A protein surface that mixes exposed methionines and other nonpolar side chains with lysines, arginines and an aspartate poses a chemical problem: a binder has to cover the greasy parts without stranding charged groups away from water or a partner. The target here, a DUF4250 domain-containing protein from the Terrabacteria group, offered such a surface, mostly on helices, to a series of antibody Fv variants. All structures and effects on binding described here were computed, and none was measured.

Target sequence: MDKDTLLKMDSYMALSIVNMKLRDEFSSLEDFARYYNIEIKEIQHKLSEIGYEYDCRTNRFISMI

Starting Fv: VH: EVQLVQSGAEVKKPGSSVKVSCKASGGDFSDYFYSWVRQAPGQGLEWMGGIFTGLDVINYAQKFQGRVTITADESTSTAYMELSSLRSEDTAVYYCARLYGYKDASPFNVYSWGQGTLVTVSS VL: NFMLTQPHSVSESPGKTVTISCTRSSGISDLNNVYWYQQRPGSAPTTVIYRFNKRPSGVPDRFSGSIDSSSNSASLTISGLKTEDEADYYCQSLDNDDAARVFGGGTKLTVL

This is the structural model for those sequences.
Amino acid sequence: MDKDTLLKMDSYMALSIVNMKLRDEFSSLEDFARYYNIEIKEIQHKLSEIGYEYDCRTNRFISMI
Amino acid sequence: EVQLVQSGAEVKKPGSSVKVSCKASGGDFSDYFYSWVRQAPGQGLEWMGGIFTGLDVINYAQKFQGRVTITADESTSTAYMELSSLRSEDTAVYYCARLYGYKDASPFNVYSWGQGTLVTVSS
Amino acid sequence: NFMLTQPHSVSESPGKTVTISCTRSSGISDLNNVYWYQQRPGSAPTTVIYRFNKRPSGVPDRFSGSIDSSSNSASLTISGLKTEDEADYYCQSLDNDDAARVFGGGTKLTVL
Repeated sequence: MDKDTLLKMDSYMALSIVNMKLRDEFSSLEDFARYYNIEIKEIQHKLSEIGYEYDCRTNRFISMI
Repeated sequence: EVQLVQSGAEVKKPGSSVKVSCKASGGDFSDYFYSWVRQAPGQGLEWMGGIFTGLDVINYAQKFQGRVTITADESTSTAYMELSSLRSEDTAVYYCARLYGYKDASPFNVYSWGQGTLVTVSS
Repeated sequence: NFMLTQPHSVSESPGKTVTISCTRSSGISDLNNVYWYQQRPGSAPTTVIYRFNKRPSGVPDRFSGSIDSSSNSASLTISGLKTEDEADYYCQSLDNDDAARVFGGGTKLTVL
């Protein structure tokens, strides 16, 4: 996977893909980030721009509105 | 000048399979999310699934899980949708559509649609 | 999963304004990723609104979109109606947890 593609893509598309992969393939955001060699801060910043933050209890990004 | 050109109309028997192609021009194939959407005569649009090779994503609508297979050939810039175990209610126009993945490109966040492919399932 | 509900049909006279609603079936949701498509008879759909209120190049500014979080809905508004606006209109949203796309049932707009 190309990490630059994820960080450049539309944030709602990225949200949907990241949440799907967290549900199906990864037990944590840390595992996801390590596998794709992406800094956690970059993913969190990207999705915070549309009002989403990582919830470790449910292992997904959730709306903070 | 992003264009999606689909394969021609097909007539199929119940129980057979159909594979529709969608050839893309303009841009890098791996930068787009390709969706398959169908429309039965006189009916609305129905999402079937999609593929994004840039992130190794293939996803299917639950209704079609087990009958639909979506693939791509990056070397020919072509996406494919195959629907198996065809029934008369699968008679529809099948569209491919793509959304460019870059966050800040306004024209690139807009679906481009193929011309549609009529698949007729008749006994 | 969720459903998007649209009125089956709307009609209005040339020069007037029409609003087509798109209501999500459950929960408070993020409606910012709503698209609107126009489909004329015999043609493929074309996008008239993306990201709930943005117009692609070439779409007249008489087409506008909005959301209302309190009613869990999005709306397409067409002002200064022209006979060429007569078409089917579909809303579509992305499931933020599932990479799935959901279409509304469509609205036939008649201009008369």

Residues were numbered sequentially along each chain, not by an antibody convention. In the starting model, the heavy-chain loops covered the target's Met9, Met13, Ile17 and Met20, while the light-chain loops surrounded its Tyr12 and reached Ser16, Asn19, Arg23 and Arg60. Each design was made from, and compared with, the best one so far, called the parent.

The first design put tyrosine in place of light-chain Asp98 and was predicted to be neutral. In CDR-L3, the aspartate had formed a salt bridge with target Arg23, and the tyrosine lay against that same arginine. Aromatic rings can pair well with arginine, so one interaction may have compensated for the other. The parent stayed as it was.

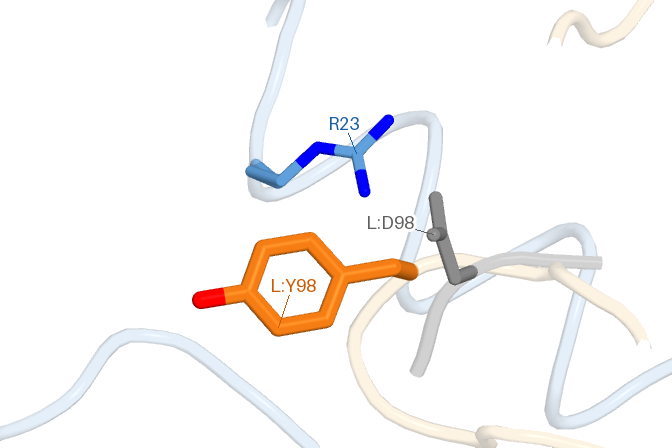
Tyrosine in place of light-chain Asp98 near target Arg23, with the old side chain in gray, the new one in orange and the target in blue. Here and below, any dashes link polar atoms that lie close in one sampled model; only those that persist from model to model count as bonds in the text.

With arginine in place of heavy-chain Lys103 and leucine in place of light-chain Asp30, predicted affinity fell. The lysine had made a backbone hydrogen bond with target Lys8 and a salt bridge with Glu49, close to the like charge of Lys46. The aspartate had hydrogen-bonded to target Tyr12 and Tyr52, which a leucine side chain cannot do. That offered a possible cause, but the new complex could not be modelled reliably, so its contacts remained unknown.

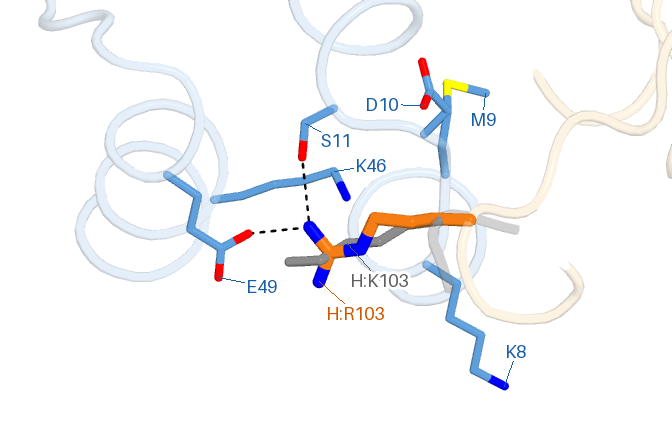
Arginine in place of heavy-chain Lys103, with target residues including Lys8, Lys46 and Glu49.

Valine in place of heavy-chain Gly101, together with alanine in place of light-chain Asn96, was predicted to be strongly beneficial. The valine, in CDR-H3, kept the glycine's backbone hydrogen bond to target Asp10 and added nonpolar contact with Met9 and Met13. In CDR-L3, the alanine still met target Leu15 and kept a backbone hydrogen bond to Asn19, but gave up the asparagine's bond to Tyr52. Light-chain Asp97 also lost its bond to target Asn19. Covering the methionines plausibly outweighed these polar losses, although neither mutation was tested alone. This design became the parent.

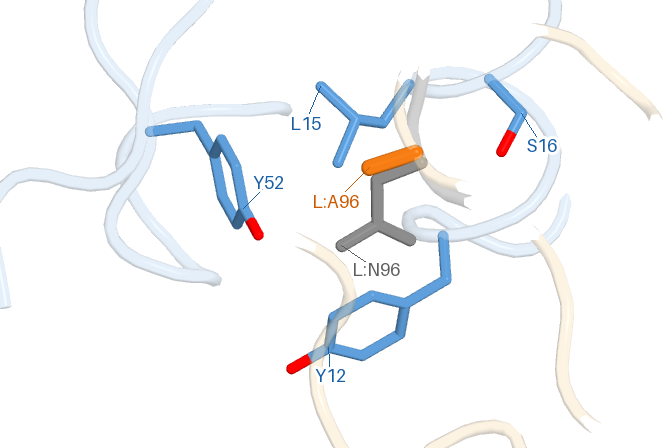
Alanine in place of light-chain Asn96, with target Tyr12, Leu15, Ser16 and Tyr52.

Threonine in place of light-chain Asp95 left predicted affinity about level. The aspartate had only grazed target Ser16 in the parent, whereas the threonine made a backbone hydrogen bond to it, as did light-chain Ala99. Light-chain Asp97 gained a backbone bond with target Met20, and light-chain Ala96 lost contact with target Leu15. The extra hydrogen bonds brought no evident advantage, and the mutation was not kept.

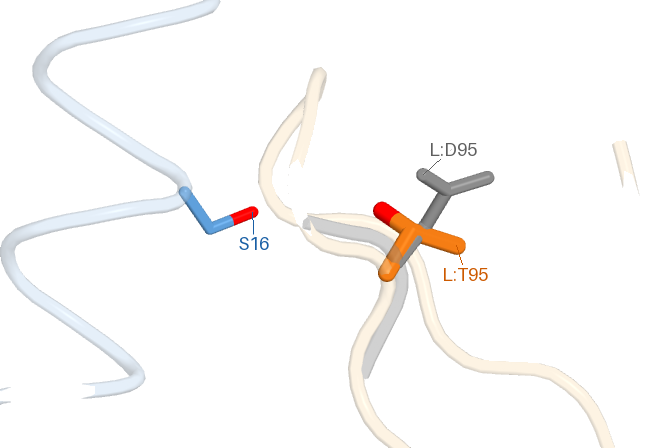
Threonine in place of light-chain Asp95, beside target Ser16.

Predicted affinity rose with asparagine in place of heavy-chain Tyr102 and serine in place of heavy-chain Phe108, both in CDR-H3. The tyrosine had rested against target Thr5, Lys8 and Met9, while the asparagine met only Lys8. Heavy-chain Lys103 also lost contact with target Met9, but heavy-chain Asp31 gained a salt bridge with target Lys8. The smaller residue at 102 may have made room for that charge pair. Position 108 had no persistent target contact before or after, so any contribution from it was probably indirect. Both mutations passed into the new parent.

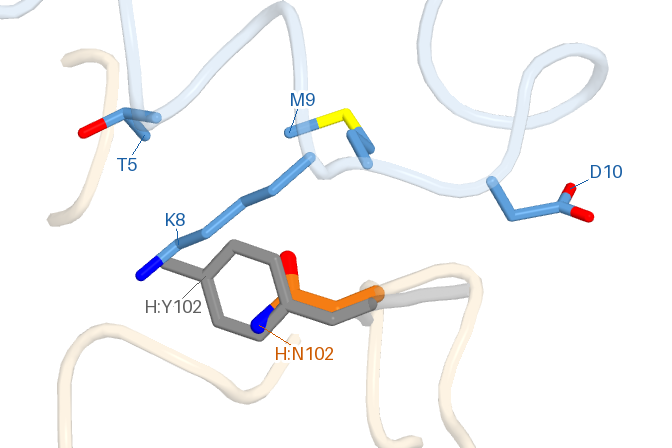
Asparagine in place of heavy-chain Tyr102, with target Thr5, Lys8, Met9 and Asp10.

Leucine in place of light-chain Ala96 and threonine in place of light-chain Asp98 were together predicted to be strongly deleterious. The leucine reached target Tyr12 and Leu15, but the backbone hydrogen bond to Asn19 disappeared, as did the one from light-chain Asp95 to target Ser16. The threonine hardly reached target Met20 or Arg23, both of which the aspartate had engaged. Added bulk at 96 may have displaced the loop just as position 98 lost its hold.

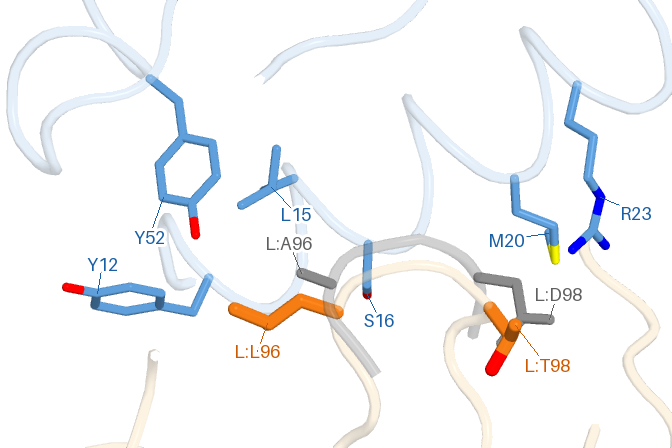
Leucine and threonine in place of light-chain Ala96 and Asp98, with target residues including Tyr12, Leu15, Met20 and Arg23.

The next design carried serine in place of heavy-chain Leu99 and arginine in place of light-chain Ala99, and predicted affinity fell steeply. The leucine had leaned on target Met13, which the small, polar serine scarcely reached. The alanine had sat lightly by target Ser16, Ile17 and Met20, whereas the arginine brought a positive charge close to target Arg23. Lost nonpolar contact and charge repulsion were both reasonable explanations.

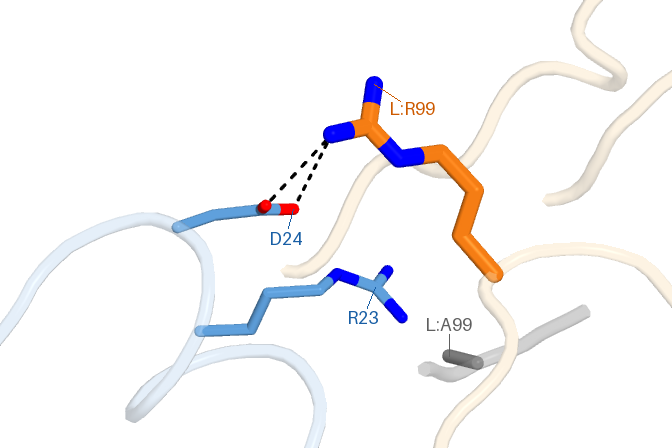
Arginine in place of light-chain Ala99 near target Arg23 and Asp24, with the old binder superimposed on the new pose.

In CDR-H2, valine in place of heavy-chain Phe52 with isoleucine in place of heavy-chain Gly54 produced a large fall in predicted affinity. The phenylalanine ring had covered target Met9 and Ile17, but the valine only brushed Ile17. The isoleucine, like the glycine, made marginal contact with target Thr5. Heavy-chain Leu55 lost its contact with target Leu6 and its backbone hydrogen bond to Lys21, and light-chain Asp95 lost its bond to target Ser16. Bulk added at 54 apparently could not replace bulk removed at 52.

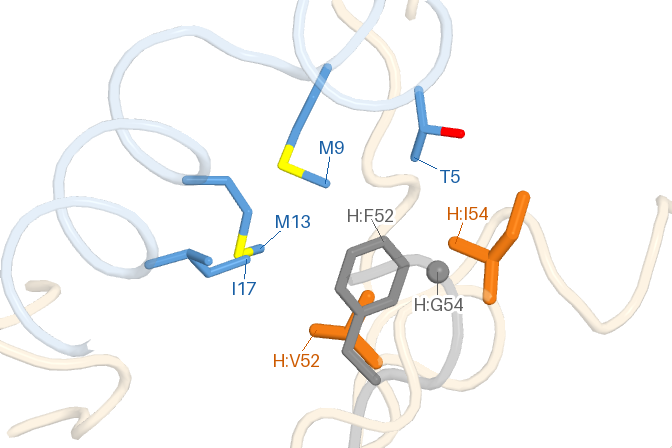
Valine and isoleucine in place of heavy-chain Phe52 and Gly54, with target Thr5, Met9, Met13 and Ile17.

Threonine in place of heavy-chain Asp28 was predicted to be neutral. Neither residue at this CDR-H1 position made lasting contact with the target, consistent with that result, although heavy-chain Phe33 gained contact with target Met13. The parent was retained.

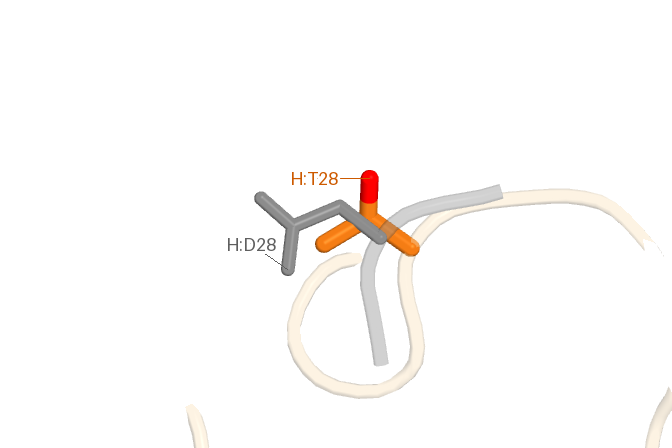
Threonine in place of heavy-chain Asp28, with no target residue near enough to be drawn.

Phenylalanine in place of light-chain Arg101 was predicted to be beneficial. Both side chains at this CDR-L3 position only skimmed target Met13, and heavy-chain Leu55 lost contact with target Leu6, so the contacts did not explain the gain. An uncharged ring might have suited the edge of a nonpolar patch better than a buried charge would, but that was conjecture. This design became the parent.

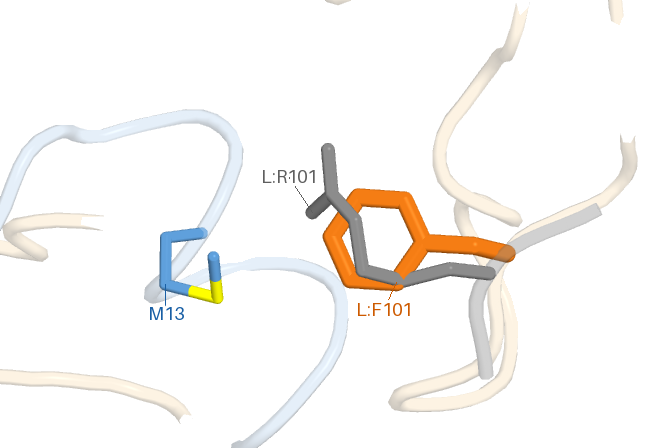
Phenylalanine in place of light-chain Arg101, near target Met13.

With leucine in place of heavy-chain Asn59 and serine in place of light-chain Asp98, predicted affinity fell sharply. The leucine touched target Met20 as the asparagine had, but the serine lost the salt bridge to Arg23. Heavy-chain Leu55 also lost its backbone bond to target Lys21, and heavy-chain Val57 its contact with target Ile17. Serine, like threonine earlier, seemed to offer the arginine neither a charge nor a broad surface, though disturbance of CDR-H2 could have mattered as much.

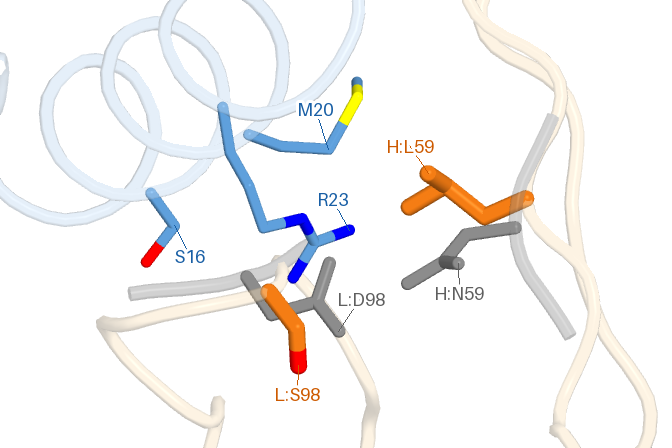
Serine in place of light-chain Asp98 and leucine in place of heavy-chain Asn59, with target Ser16, Met20 and Arg23.

A design with valine in place of heavy-chain Phe33 and phenylalanine in place of light-chain Leu94 was predicted to be deleterious. Position 33 lost its faint contact with target Met13, while position 94 kept Met13 but lost Ser16. Light-chain Asn33 gained a hydrogen bond to target Asp10. Against that, light-chain Asn32 lost its bond to target Tyr12, heavy-chain Leu55 its bond to target Lys21, and heavy-chain Phe52 its contact with target Met9. Reshaping the surface around Met13 appeared to unsettle both chains.

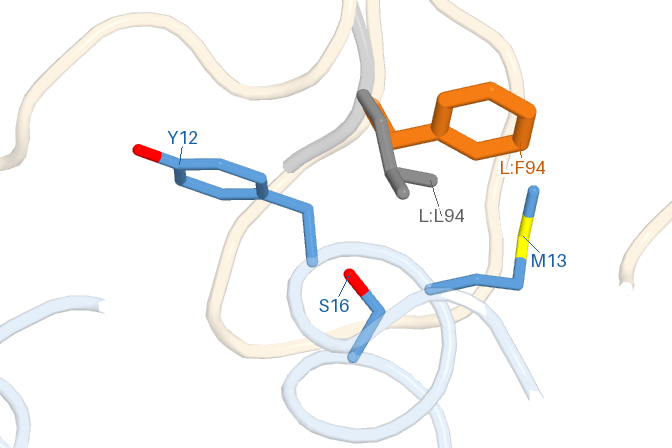
Phenylalanine in place of light-chain Leu94, with target Tyr12, Met13 and Ser16.

Proline in place of heavy-chain Ile58 was predicted to be highly deleterious. The isoleucine had made only glancing contact with target Met20, and the proline made no stable contact. Its neighbours suffered, however: heavy-chain Leu55 lost the backbone bond to target Lys21, and heavy-chain Val57 came away from target Ile17. Proline restricts the backbone and lacks an amide hydrogen, so it probably distorted CDR-H2.

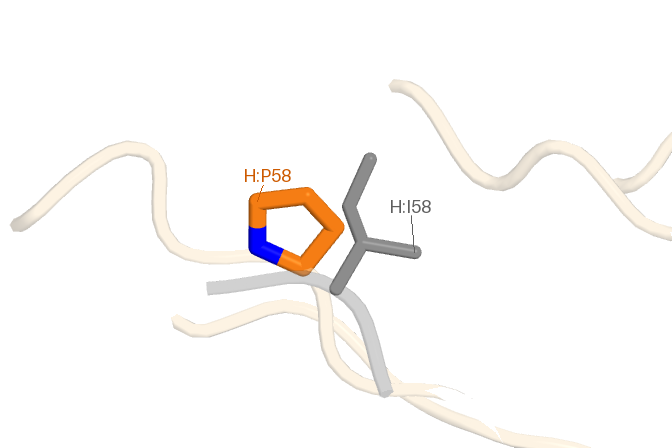
Proline in place of heavy-chain Ile58, with no target residue close enough to appear.

Predicted affinity fell a long way with tyrosine in place of heavy-chain Val57. The tyrosine met target Ile17 and Met20, just as the valine had, while light-chain Asp97 gained a backbone bond with target Met20 and light-chain Ala99 gained contact with target Ser16. These contacts did not account for the loss. A large ring with a polar hydroxyl may simply have fitted this nonpolar spot less well than compact valine.

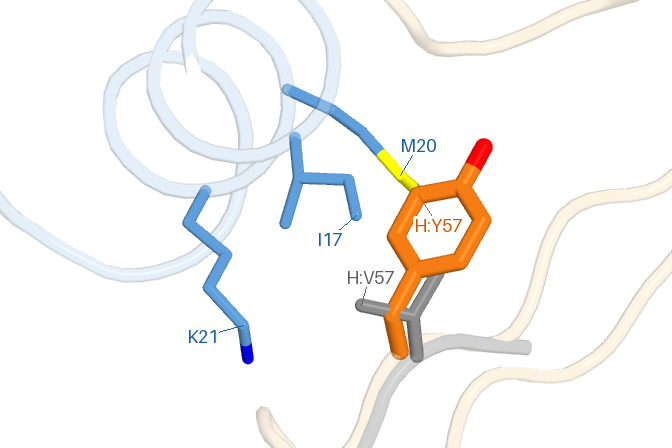
Tyrosine in place of heavy-chain Val57, with target Ile17, Met20 and Lys21.

Asparagine in place of heavy-chain Asp31, combined with glycine in place of light-chain Ala99, lowered predicted affinity. The neutral amide could not keep the salt bridge to target Lys8. The glycine remained only loosely near target Ser16 and Met20, and light-chain Asp98 lost its salt bridge to target Arg23, perhaps because the loop became more flexible. Light-chain Ala96 regained contact with target Leu15, which apparently did not offset the lost charge pairs.

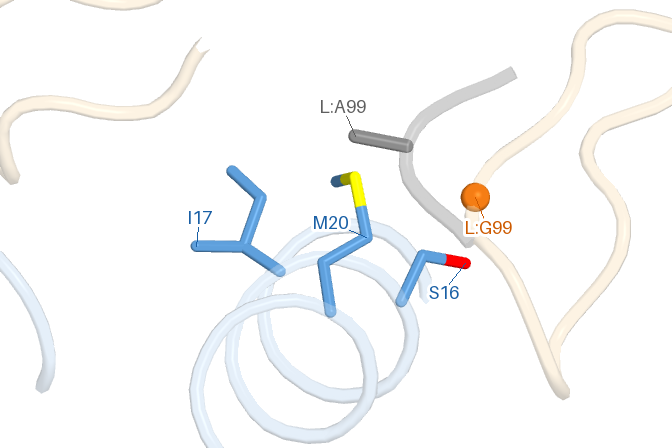
Glycine in place of light-chain Ala99, with target Ser16, Ile17 and Met20.

Tryptophan in place of heavy-chain Leu55 made little difference to predicted affinity. The leucine had contacted target Met1, Thr5, Met9 and Tyr36. The tryptophan kept these and the backbone bond to Lys21, and spread onto target Leu6, Ile17, Lys21 and Phe32, while heavy-chain Val101 lost contact with target Met9. There seemed to be room for a large ring but no net reward, and the parent kept its leucine.

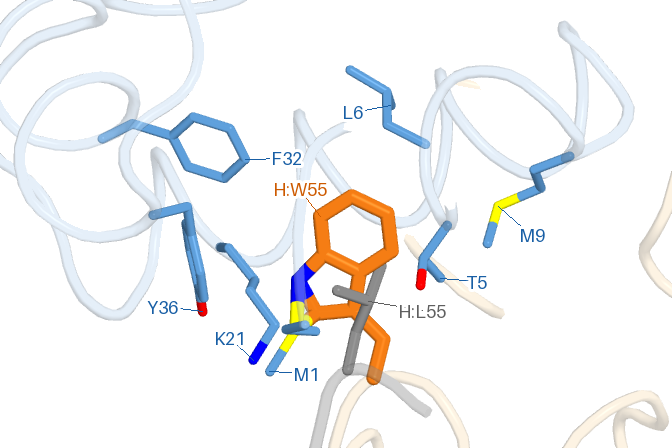
Tryptophan in place of heavy-chain Leu55, with target Met1, Thr5, Leu6, Met9, Lys21, Phe32 and Tyr36.

Isoleucine in place of heavy-chain Leu99 with leucine in place of light-chain Ala96 was predicted to be deleterious. The isoleucine, branched nearer the backbone, largely lost contact with target Met13. Leucine at 96 again met target Tyr12 and Leu15, and again the backbone bonds from CDR-L3 to target Asn19 and Ser16 vanished, although light-chain Ala99 gained contact with target Met20. The repeated pattern suggested that leucine was too bulky at 96, but either mutation could have contributed.

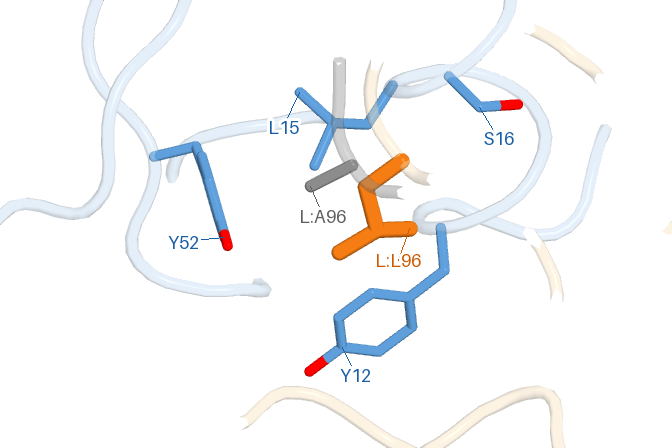
Leucine in place of light-chain Ala96, with target Tyr12, Leu15, Ser16 and Tyr52.

The best design overall was therefore the tenth. It carried valine, asparagine and serine in place of heavy-chain Gly101, Tyr102 and Phe108, and alanine and phenylalanine in place of light-chain Asn96 and Arg101. Its predicted affinity was far above that of the start, and its interface was modelled with confidence.

Final Fv: VH: EVQLVQSGAEVKKPGSSVKVSCKASGGDFSDYFYSWVRQAPGQGLEWMGGIFTGLDVINYAQKFQGRVTITADESTSTAYMELSSLRSEDTAVYYCARLYVNKDASPSNVYSWGQGTLVTVSS VL: NFMLTQPHSVSESPGKTVTISCTRSSGISDLNNVYWYQQRPGSAPTTVIYRFNKRPSGVPDRFSGSIDSSSNSASLTISGLKTEDEADYYCQSLDADDAAFVFGGGTKLTVL

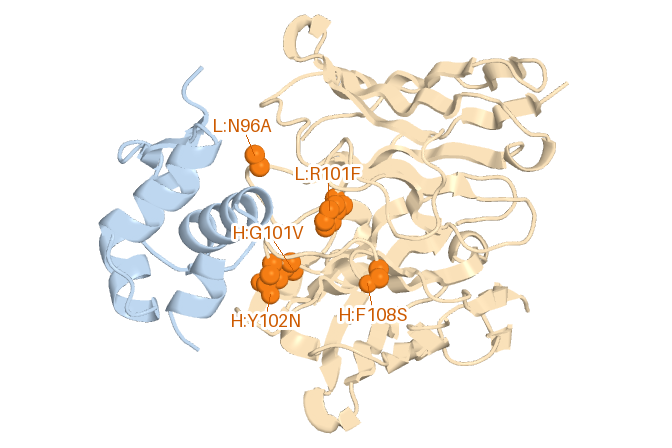
The whole final complex, with the target in pale blue, the binder in pale orange and the side chains that differ from the start as orange spheres.

Taken together, the predictions favored well-fitted nonpolar cover for the target's Met9, Met13, Ile17 and Met20. This came from an aromatic ring at heavy-chain 52, compact valines at heavy-chain 57 and 101, and leucines at heavy-chain 99 and light-chain 94, while heavy-chain 55 accepted leucine or tryptophan. Phenylalanine was preferred to arginine at light-chain 101, and smaller polar residues were preferred as a pair at heavy-chain 102 and 108.

Around that patch, the favored designs set acidic side chains against the target's positive charges: heavy-chain Asp31 with Lys8, light-chain Asp97 with Arg60, and light-chain Asp98 with Arg23, where tyrosine served about as well. They kept polar residues at light-chain 30, 32 and 33 around target Tyr12, alanines at light-chain 96 and 99, and backbone hydrogen bonds to target Lys8, Asp10, Ser16, Asn19 and Lys21. The predictions most directly disfavored proline at heavy-chain 58 and tyrosine at heavy-chain 57. Less certainly, because the mutations came in pairs, they also argued against shrinking heavy-chain 52 or 99, leucine at light-chain 96, small neutral residues at light-chain 98, and a positive charge facing target Arg23.